# Exploring nanobody mutations against a DUF306 protein

The target is a DUF306 domain-containing protein from Bacteroidota.

Target sequence: MINRFLLIFALVTFFCCQKEDFQNNLAETILGNWNIEEGGNFFFEKDSFSASLGCNTFFGEIKITDETINFYLIASTKIGCNDQLRQLEEQFVLLLENSTLIFNIDENLAKLYNSERELIFTLYRK

Starting nanobody, numbered sequentially: QVQLVESGGGLVQAGGSLTLSCVASGRTFNIDFMGWFRQAPGKEREFVAAIAVIDGSTNYADSVKGRFTISRDDAKNTVYLQMNSLKPEETAVYYCAAVRKDDDDDGVDFNRYWGQGTQVTVSS

Predicted structure:
Amino acid sequence: MINRFLLIFALVTFFCCQKEDFQNNLAETILGNWNIEEGGNFFFEKDSFSASLGCNTFFGEIKITDETINFYLIASTKIGCNDQLRQLEEQFVLLLENSTLIFNIDENLAKLYNSERELIFTLYRK
Amino acid sequence: QVQLVESGGGLVQAGGSLTLSCVASGRTFNIDFMGWFRQAPGKEREFVAAIAVIDGSTNYADSVKGRFTISRDDAKNTVYLQMNSLKPEETAVYYCAAVRKDDDDDGVDFNRYWGQGTQVTVSS
Repeated sequence: MINRFLLIFALVTFFCCQKEDFQNNLAETILGNWNIEEGGNFFFEKDSFSASLGCNTFFGEIKITDETINFYLIASTKIGCNDQLRQLEEQFVLLLENSTLIFNIDENLAKLYNSERELIFTLYRK
Repeated sequence: QVQLVESGGGLVQAGGSLTLSCVASGRTFNIDFMGWFRQAPGKEREFVAAIAVIDGSTNYADSVKGRFTISRDDAKNTVYLQMNSLKPEETAVYYCAAVRKDDDDDGVDFNRYWGQGTQVTVSS
């Protein structure tokens, strides 16, 4: 007869494996290439991002936890842009230099919000 | 496809120097960044240094500024990491990475490529 102790261990092990797989699957929903609604692109991997608004390329680290993504901008190319793109890139840097956004994904649509629930990005899966 | 092959890892005493190299091959056009990351046992992978291909600008983690230098040989698609004044806590597997940016009618596609890593061990 299997004693009560063995059944408890088996149940706990099974639950832990399912939880880990479920959490990884949720974090994987943001991965890949996304178009920014007003122009540009995000590329997300598990621990890093790349982005462009049409001029310079931006590169940094991210940490994805549940429905939160933390950005840590590391570097950008430094080519000249027209005045409009330069101003957009300056705002982009300030936003992503060290920030936390909350993401909501519905298939091919992602919305990223700041901590004050203001919509920051609308993304379409590429 | 881009393949990245690191070399130059090994054992070195604290305070010593080591040069890593990484050769990119395959579809190497449109690489925007090449760089180095490292992962110590039991820790998350962390950024070390990067160089932008188009303008040569460099970026370093604060922990290595002034001691490490990244450089690139355009003709050989090779990036180097000169590591001076090495510390025992810099013992890690060092990974080369590249970011390729492809433009098409639908905008931009990014891809990131990783090498297999090279072990660096700094003895006290």

All structures here are predictions, and every binding outcome is inferred from them rather than measured.

## G107I

What happens when CDR3 takes on G107I? Predicted affinity falls. The binder's Gly107 only grazes target Lys126, and the variant cannot be placed reliably. The loop may need glycine's flexibility, though contacts cannot settle this.

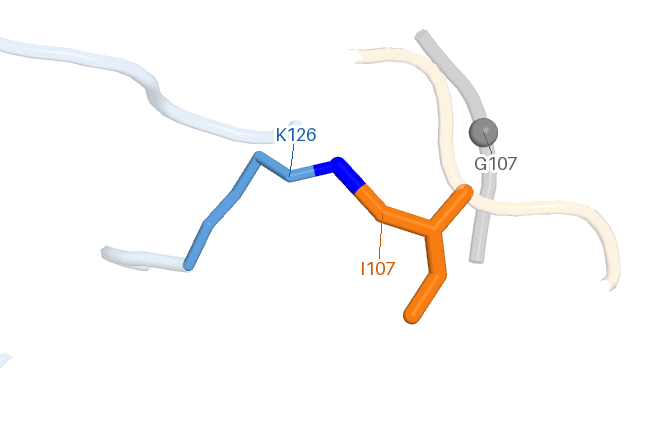
G107I near target Lys126, with the old side chain gray, the new one orange and target residues blue. Only one of the repeated predictions is pictured each time, with dashes for its possible hydrogen bonds; the text follows the consensus of the predictions, so the two can differ.

## D109I and F110Y

How do D109I and F110Y fare together in CDR3? They bring a large predicted loss. In the parent sequence, Asp109 forms a salt bridge with target Lys126, while Phe110 rests against target Asn41, Phe43, Ser50, Ala51 and Thr57. Removing the charge or enlarging the ring could be responsible, but the variant's pose is too uncertain to interpret.

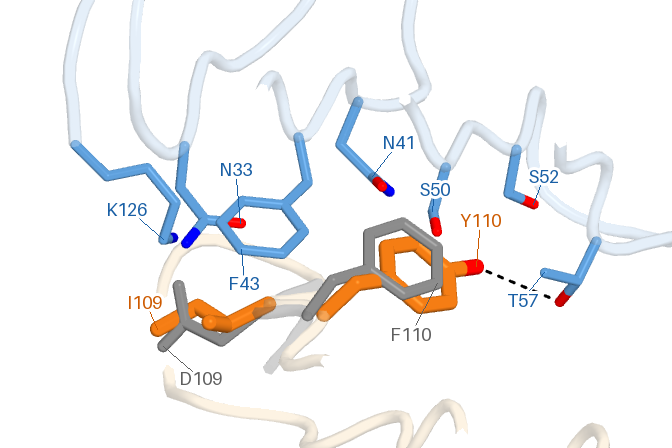
F110Y and D109I with target Asn41, Phe43, Ser50 and Lys126.

## D55R and F110I

What about D55R in CDR2 with F110I? Predicted affinity holds about level. The binder's Arg55 keeps aspartate's hydrogen bond to the target's Lys78 backbone. Binder Ile110 trades target Thr57 for Ser52 and adds a backbone hydrogen bond with Asn41. Neutral and offsetting effects are both possible, and neither mutation is kept.

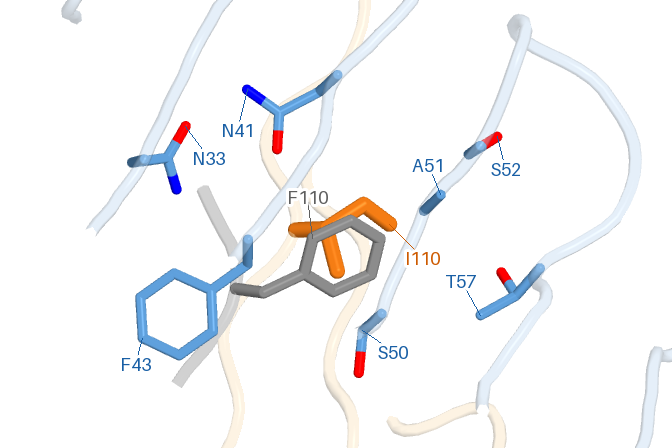
F110I among target Asn41, Phe43, Ser50, Ser52 and Thr57.

## D106V

Does D106V matter in CDR3? The modelled interface is essentially unchanged. Aspartate and valine alike only brush target Lys126, so this charge seems dispensable. The parent sequence stays.

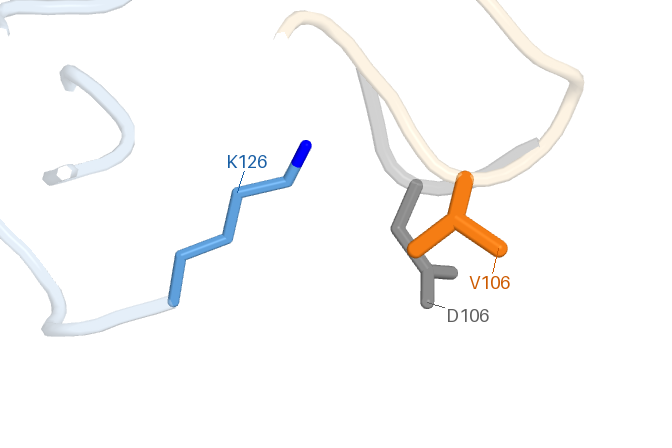
D106V beside target Lys126.

## F110V

What does F110V do alone? It yields a large predicted gain and becomes the parent sequence. Valine gives up the ring's packing on target Asn41, Phe43 and Thr57, sitting against Ser50, Ala51 and Ser52. Its backbone hydrogen bond switches from target Asn33 to Asn41.

Elsewhere, binder Asp32 now packs against target Thr77, and binder Lys101 bonds to the target's Cys55 backbone. A compact side chain plausibly lets the loops settle better over these small strand residues.

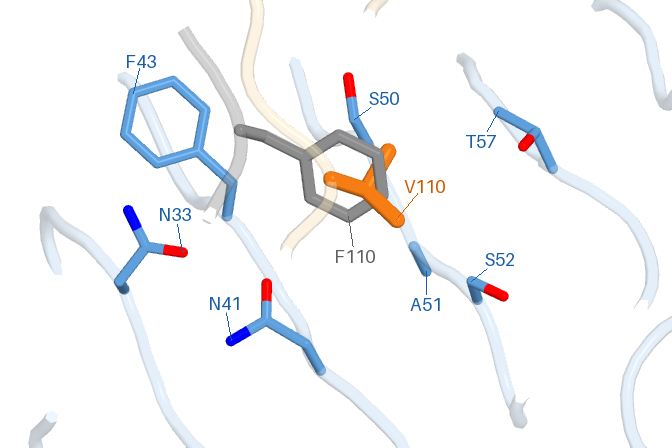
F110V with target Asn41, Ser50, Ala51 and Ser52.

## K101R, N111Q and R112L

Where do K101R, N111Q and R112L take CDR3? The modelled interface improves, and all are carried forward. Binder Arg101 loses lysine's hold on target Cys55 and Thr57, while binder Gln111 exchanges a hydrogen bond to target Asn33 for packing on Phe43.

Binder Leu112 replaces arginine's hydrogen bonds to target Ser48, Phe49 and Ser50 with packing, and still touches Phe43. Better nonpolar coverage may help, but no single mutation can be credited.

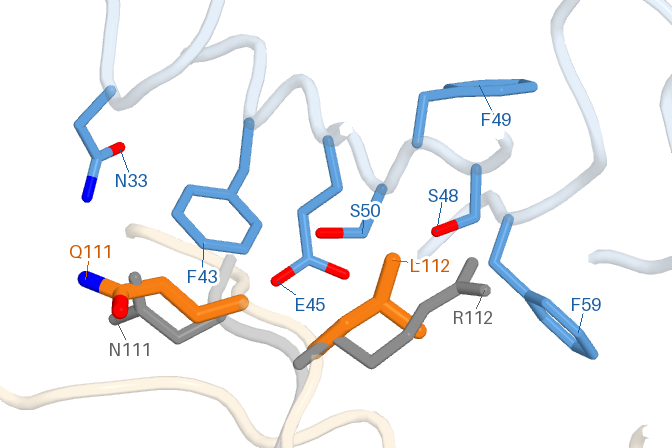
R112L and N111Q with target Asn33, Phe43, Ser48, Phe49 and Ser50.

## D32E, R101Q and L112G

How does D32E in CDR1 combine with R101Q and L112G? The set is computed to be strongly unfavorable. The binder's longer Glu32 loses aspartate's hydrogen bond to target Thr57 and its packing on Thr57 and Thr77. Binder Gln101, like arginine, makes little contact. Glycine at 112 leaves no side chain to cover target Phe43 through the face it shares with Ser48 and Ser50. Either lost contact patch could contribute.

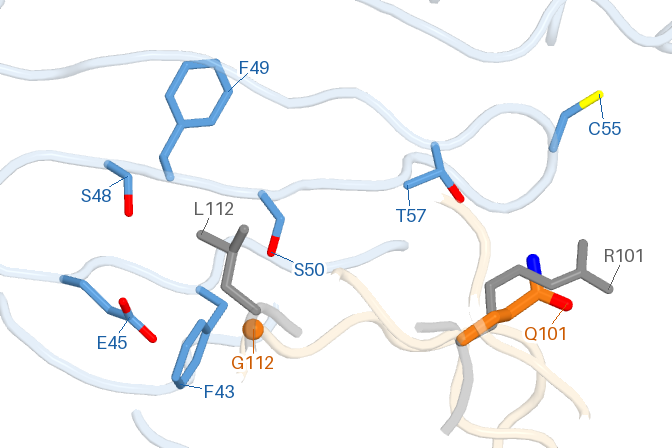
L112G and R101Q with target Phe43, Ser48, Ser50, Cys55 and Thr57.

## V99S, D109N and Q111N

What follows from V99S, D109N and Q111N in CDR3? They are predicted to destabilize the complex. Binder Ser99 swaps packing on target Phe59 for a hydrogen bond to Ser50. Binder Asn109 loses the salt bridge to target Lys126, although binder Asp106 forms one instead. Both new asparagines bond to target Asn33. These polar contacts apparently do not repay what is lost.

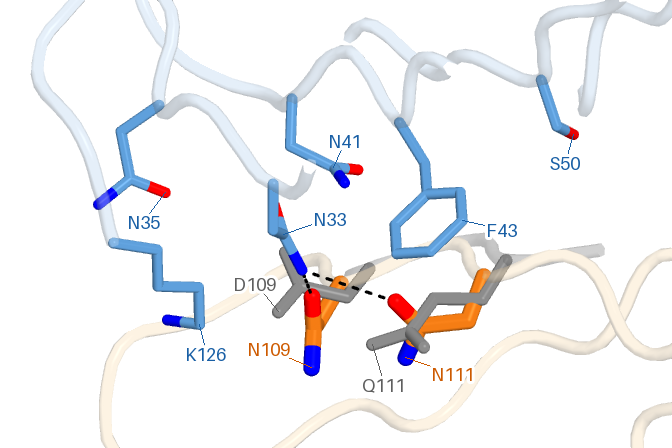
D109N and Q111N with target Asn33, Asn41, Phe43 and Lys126.

## F33D, R101F and D104N

What is the effect of F33D in CDR1 with R101F and D104N? Predicted affinity falls sharply. In the parent sequence, Phe33 covers target Thr57, Phe59, Ala75, Ser76 and Thr77, Arg101 is peripheral, and Asp104 pairs with target Lys126. Burying a charge on that uncharged patch would probably be costly, but no dependable pose emerges to separate the causes.

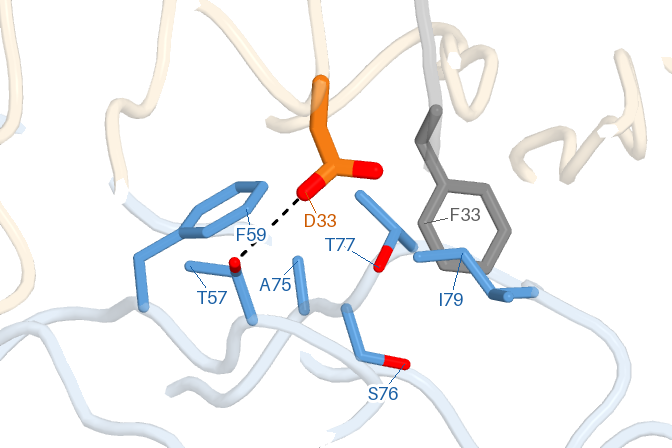
F33D with target Thr57, Phe59, Ala75, Ser76 and Thr77.

## L112H

How does L112H compare? There is no clear predicted change, so it is not adopted. Histidine keeps leucine's packing, reaches target Phe59 and hydrogen-bonds to Glu45, Ser48 and Ser50. Meanwhile, binder Phe33 leaves target Phe59, and binder Val110 loses its backbone bond to target Ser50. The exchanges may cancel.

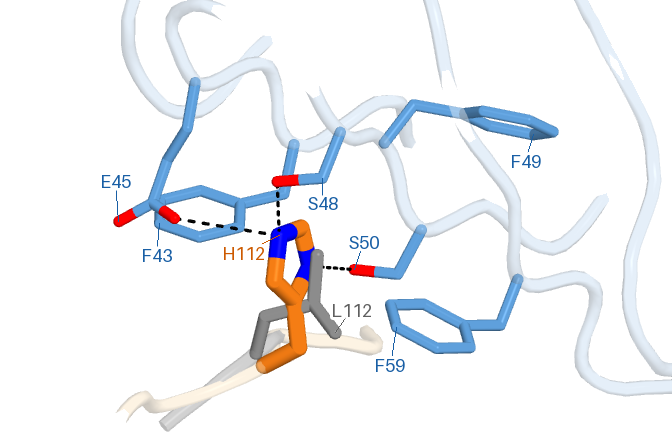
L112H with target Phe43, Glu45, Ser48, Ser50 and Phe59.

## V110I

Does the extra carbon of V110I make a difference? The modelled interface deteriorates greatly. Isoleucine still meets target Ser50, Ala51 and Ser52, but loses the Thr57 packing and the backbone bond to Ser50. Together with the earlier isoleucine and phenylalanine results, this suggests a site with little room beyond valine.

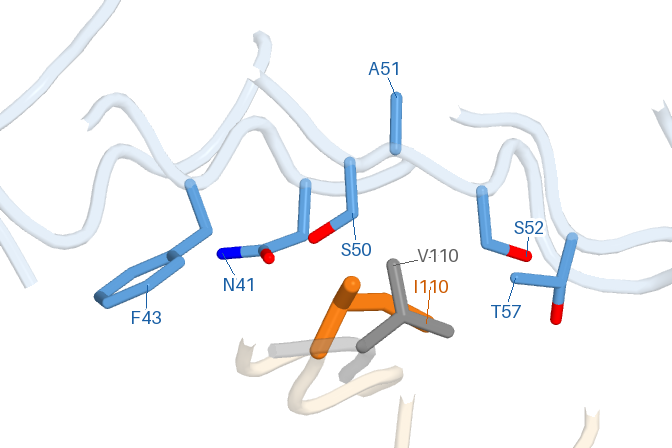
V110I with target Asn41, Ser50, Ala51, Ser52 and Thr57.

## F33I and L112H

What if F33I accompanies L112H? The pair is predicted to stabilize the complex and becomes the parent sequence. Binder Ile33 releases target Thr77 but retains Thr57, Phe59, Ala75 and Ser76. Binder His112 again bonds to target Glu45, Ser48 and Ser50.

Since L112H alone was neutral, F33I appears to make the difference, at least alongside histidine. Unlike phenylalanine, isoleucine stays on target Phe59 when histidine arrives there.

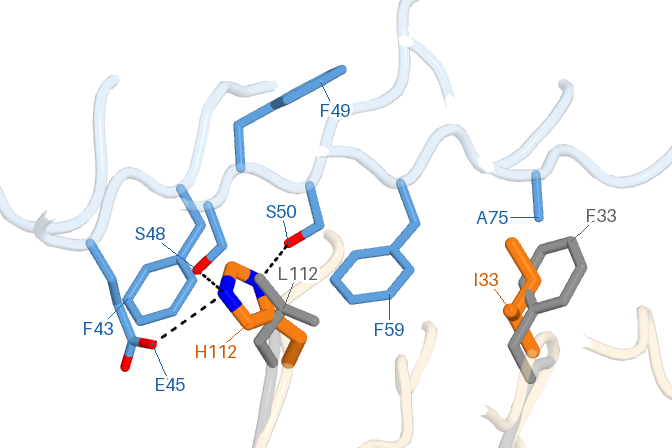
L112H and F33I with target Phe43, Glu45, Ser50, Phe59 and Ala75.

## I54L

Does CDR2 distinguish the isomers in I54L? Predicted affinity scarcely moves. Isoleucine packs against target Thr77 and Ile79, whereas leucine merely skims Ile79. This contact with a target loop seems to contribute little, and isoleucine stays.

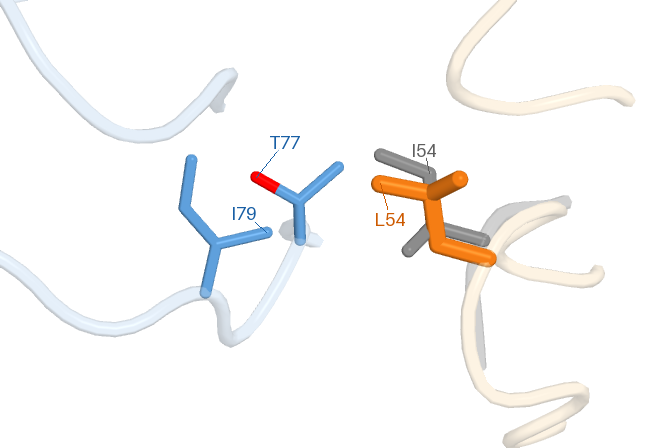
I54L beside target Thr77 and Ile79.

## V108S

How does CDR3 respond to V108S? The mutation is computed to be neutral and is not kept. Valine's packing on target Gly54 gives way to glancing contacts with Gly40, Asn41 and Ser52, so a nonpolar side chain seems optional here.

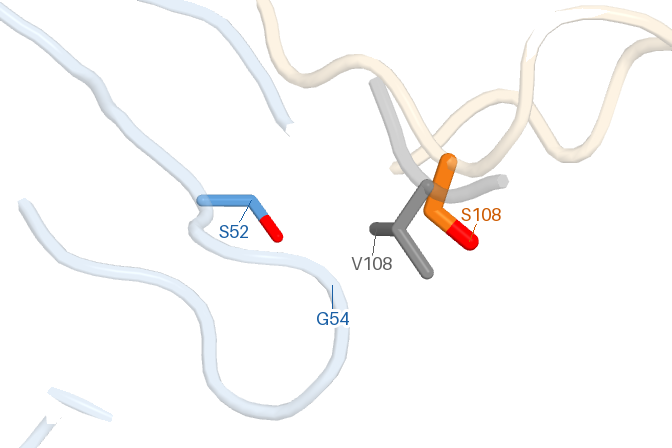
V108S near target Ser52 and Gly54.

## N59W

What does N59W bring to CDR2? Neither a predicted gain nor a loss. Tryptophan replaces a hydrogen bond to the target's Ile74 backbone with packing on Ile74 and Ala75, perhaps an even trade. Asparagine remains.

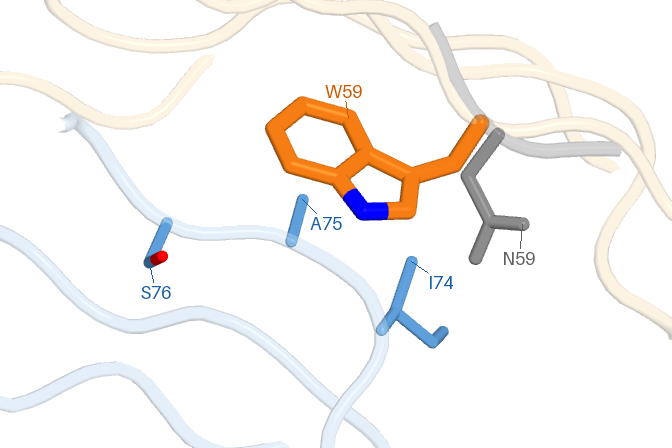
N59W with target Ile74, Ala75 and Ser76.

## I33T and A50F

How do I33T in CDR1 and A50F in CDR2 fare? The result is a large predicted loss. Binder Thr33 keeps target Thr57 and gains Thr77, but abandons Phe59, Ala75 and Ser76. Binder Phe50 occupies that patch, which alanine hardly reached, and binder Asp32 loses its packing on target Thr57 and Thr77. Crowding by the ring or the more polar residue at 33 could each be responsible.

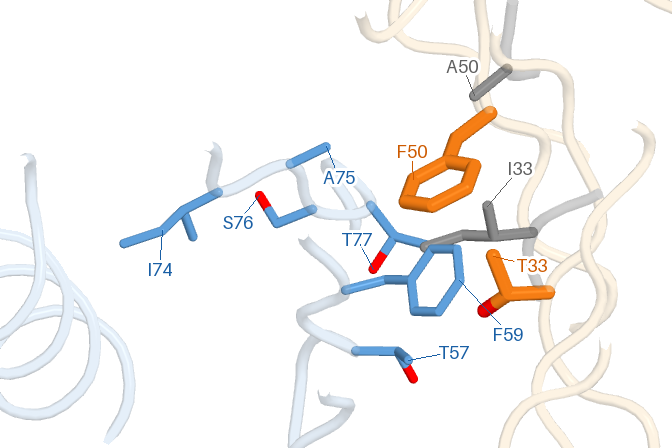
I33T and A50F with target Thr57, Phe59, Ala75, Ser76 and Thr77.

## What this target wants from a binder

The best design overall carries F33I, K101R, F110V, N111Q and R112H. It has a confidently modelled interface and a large predicted gain over the start.

Final sequence: QVQLVESGGGLVQAGGSLTLSCVASGRTFNIDIMGWFRQAPGKEREFVAAIAVIDGSTNYADSVKGRFTISRDDAKNTVYLQMNSLKPEETAVYYCAAVRRDDDDDGVDVQHYWGQGTQVTVSS

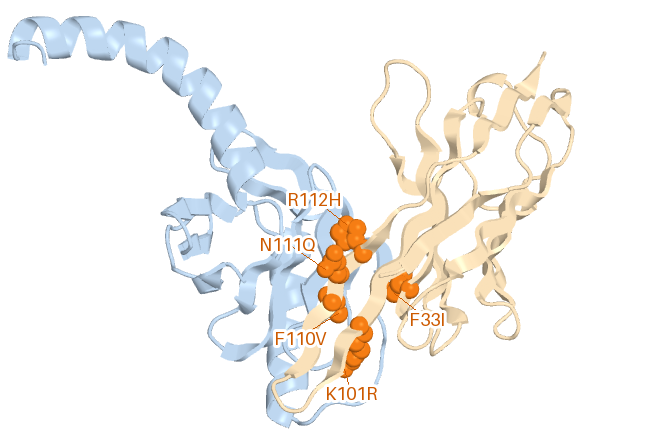
The whole final complex, with the target pale blue, the binder pale orange and side chains that differ from the start as orange spheres.

The predictions favor compact nonpolar side chains on the target's strands. The clearest case is valine at binder position 110, over target Ser50, Ala51 and Ser52. Isoleucine suits binder position 33, over target Thr57, Phe59 and Ala75. Binder position 112 accepts leucine or histidine against target Phe43, with histidine also bonding to Glu45 and the nearby serines.

On evidence from combined mutations only, they also favor keeping binder Asp32 at target Thr57, binder Val99 on target Phe59 and binder Asp109 paired with target Lys126. Binder positions 54, 59, 106 and 108 tolerate the substitutions tried.

The models disfavor side chains larger than valine at binder position 110, and isoleucine in place of Gly107. More tentatively, they argue against polar residues at 33, a bulky ring at 50 and glycine at 112.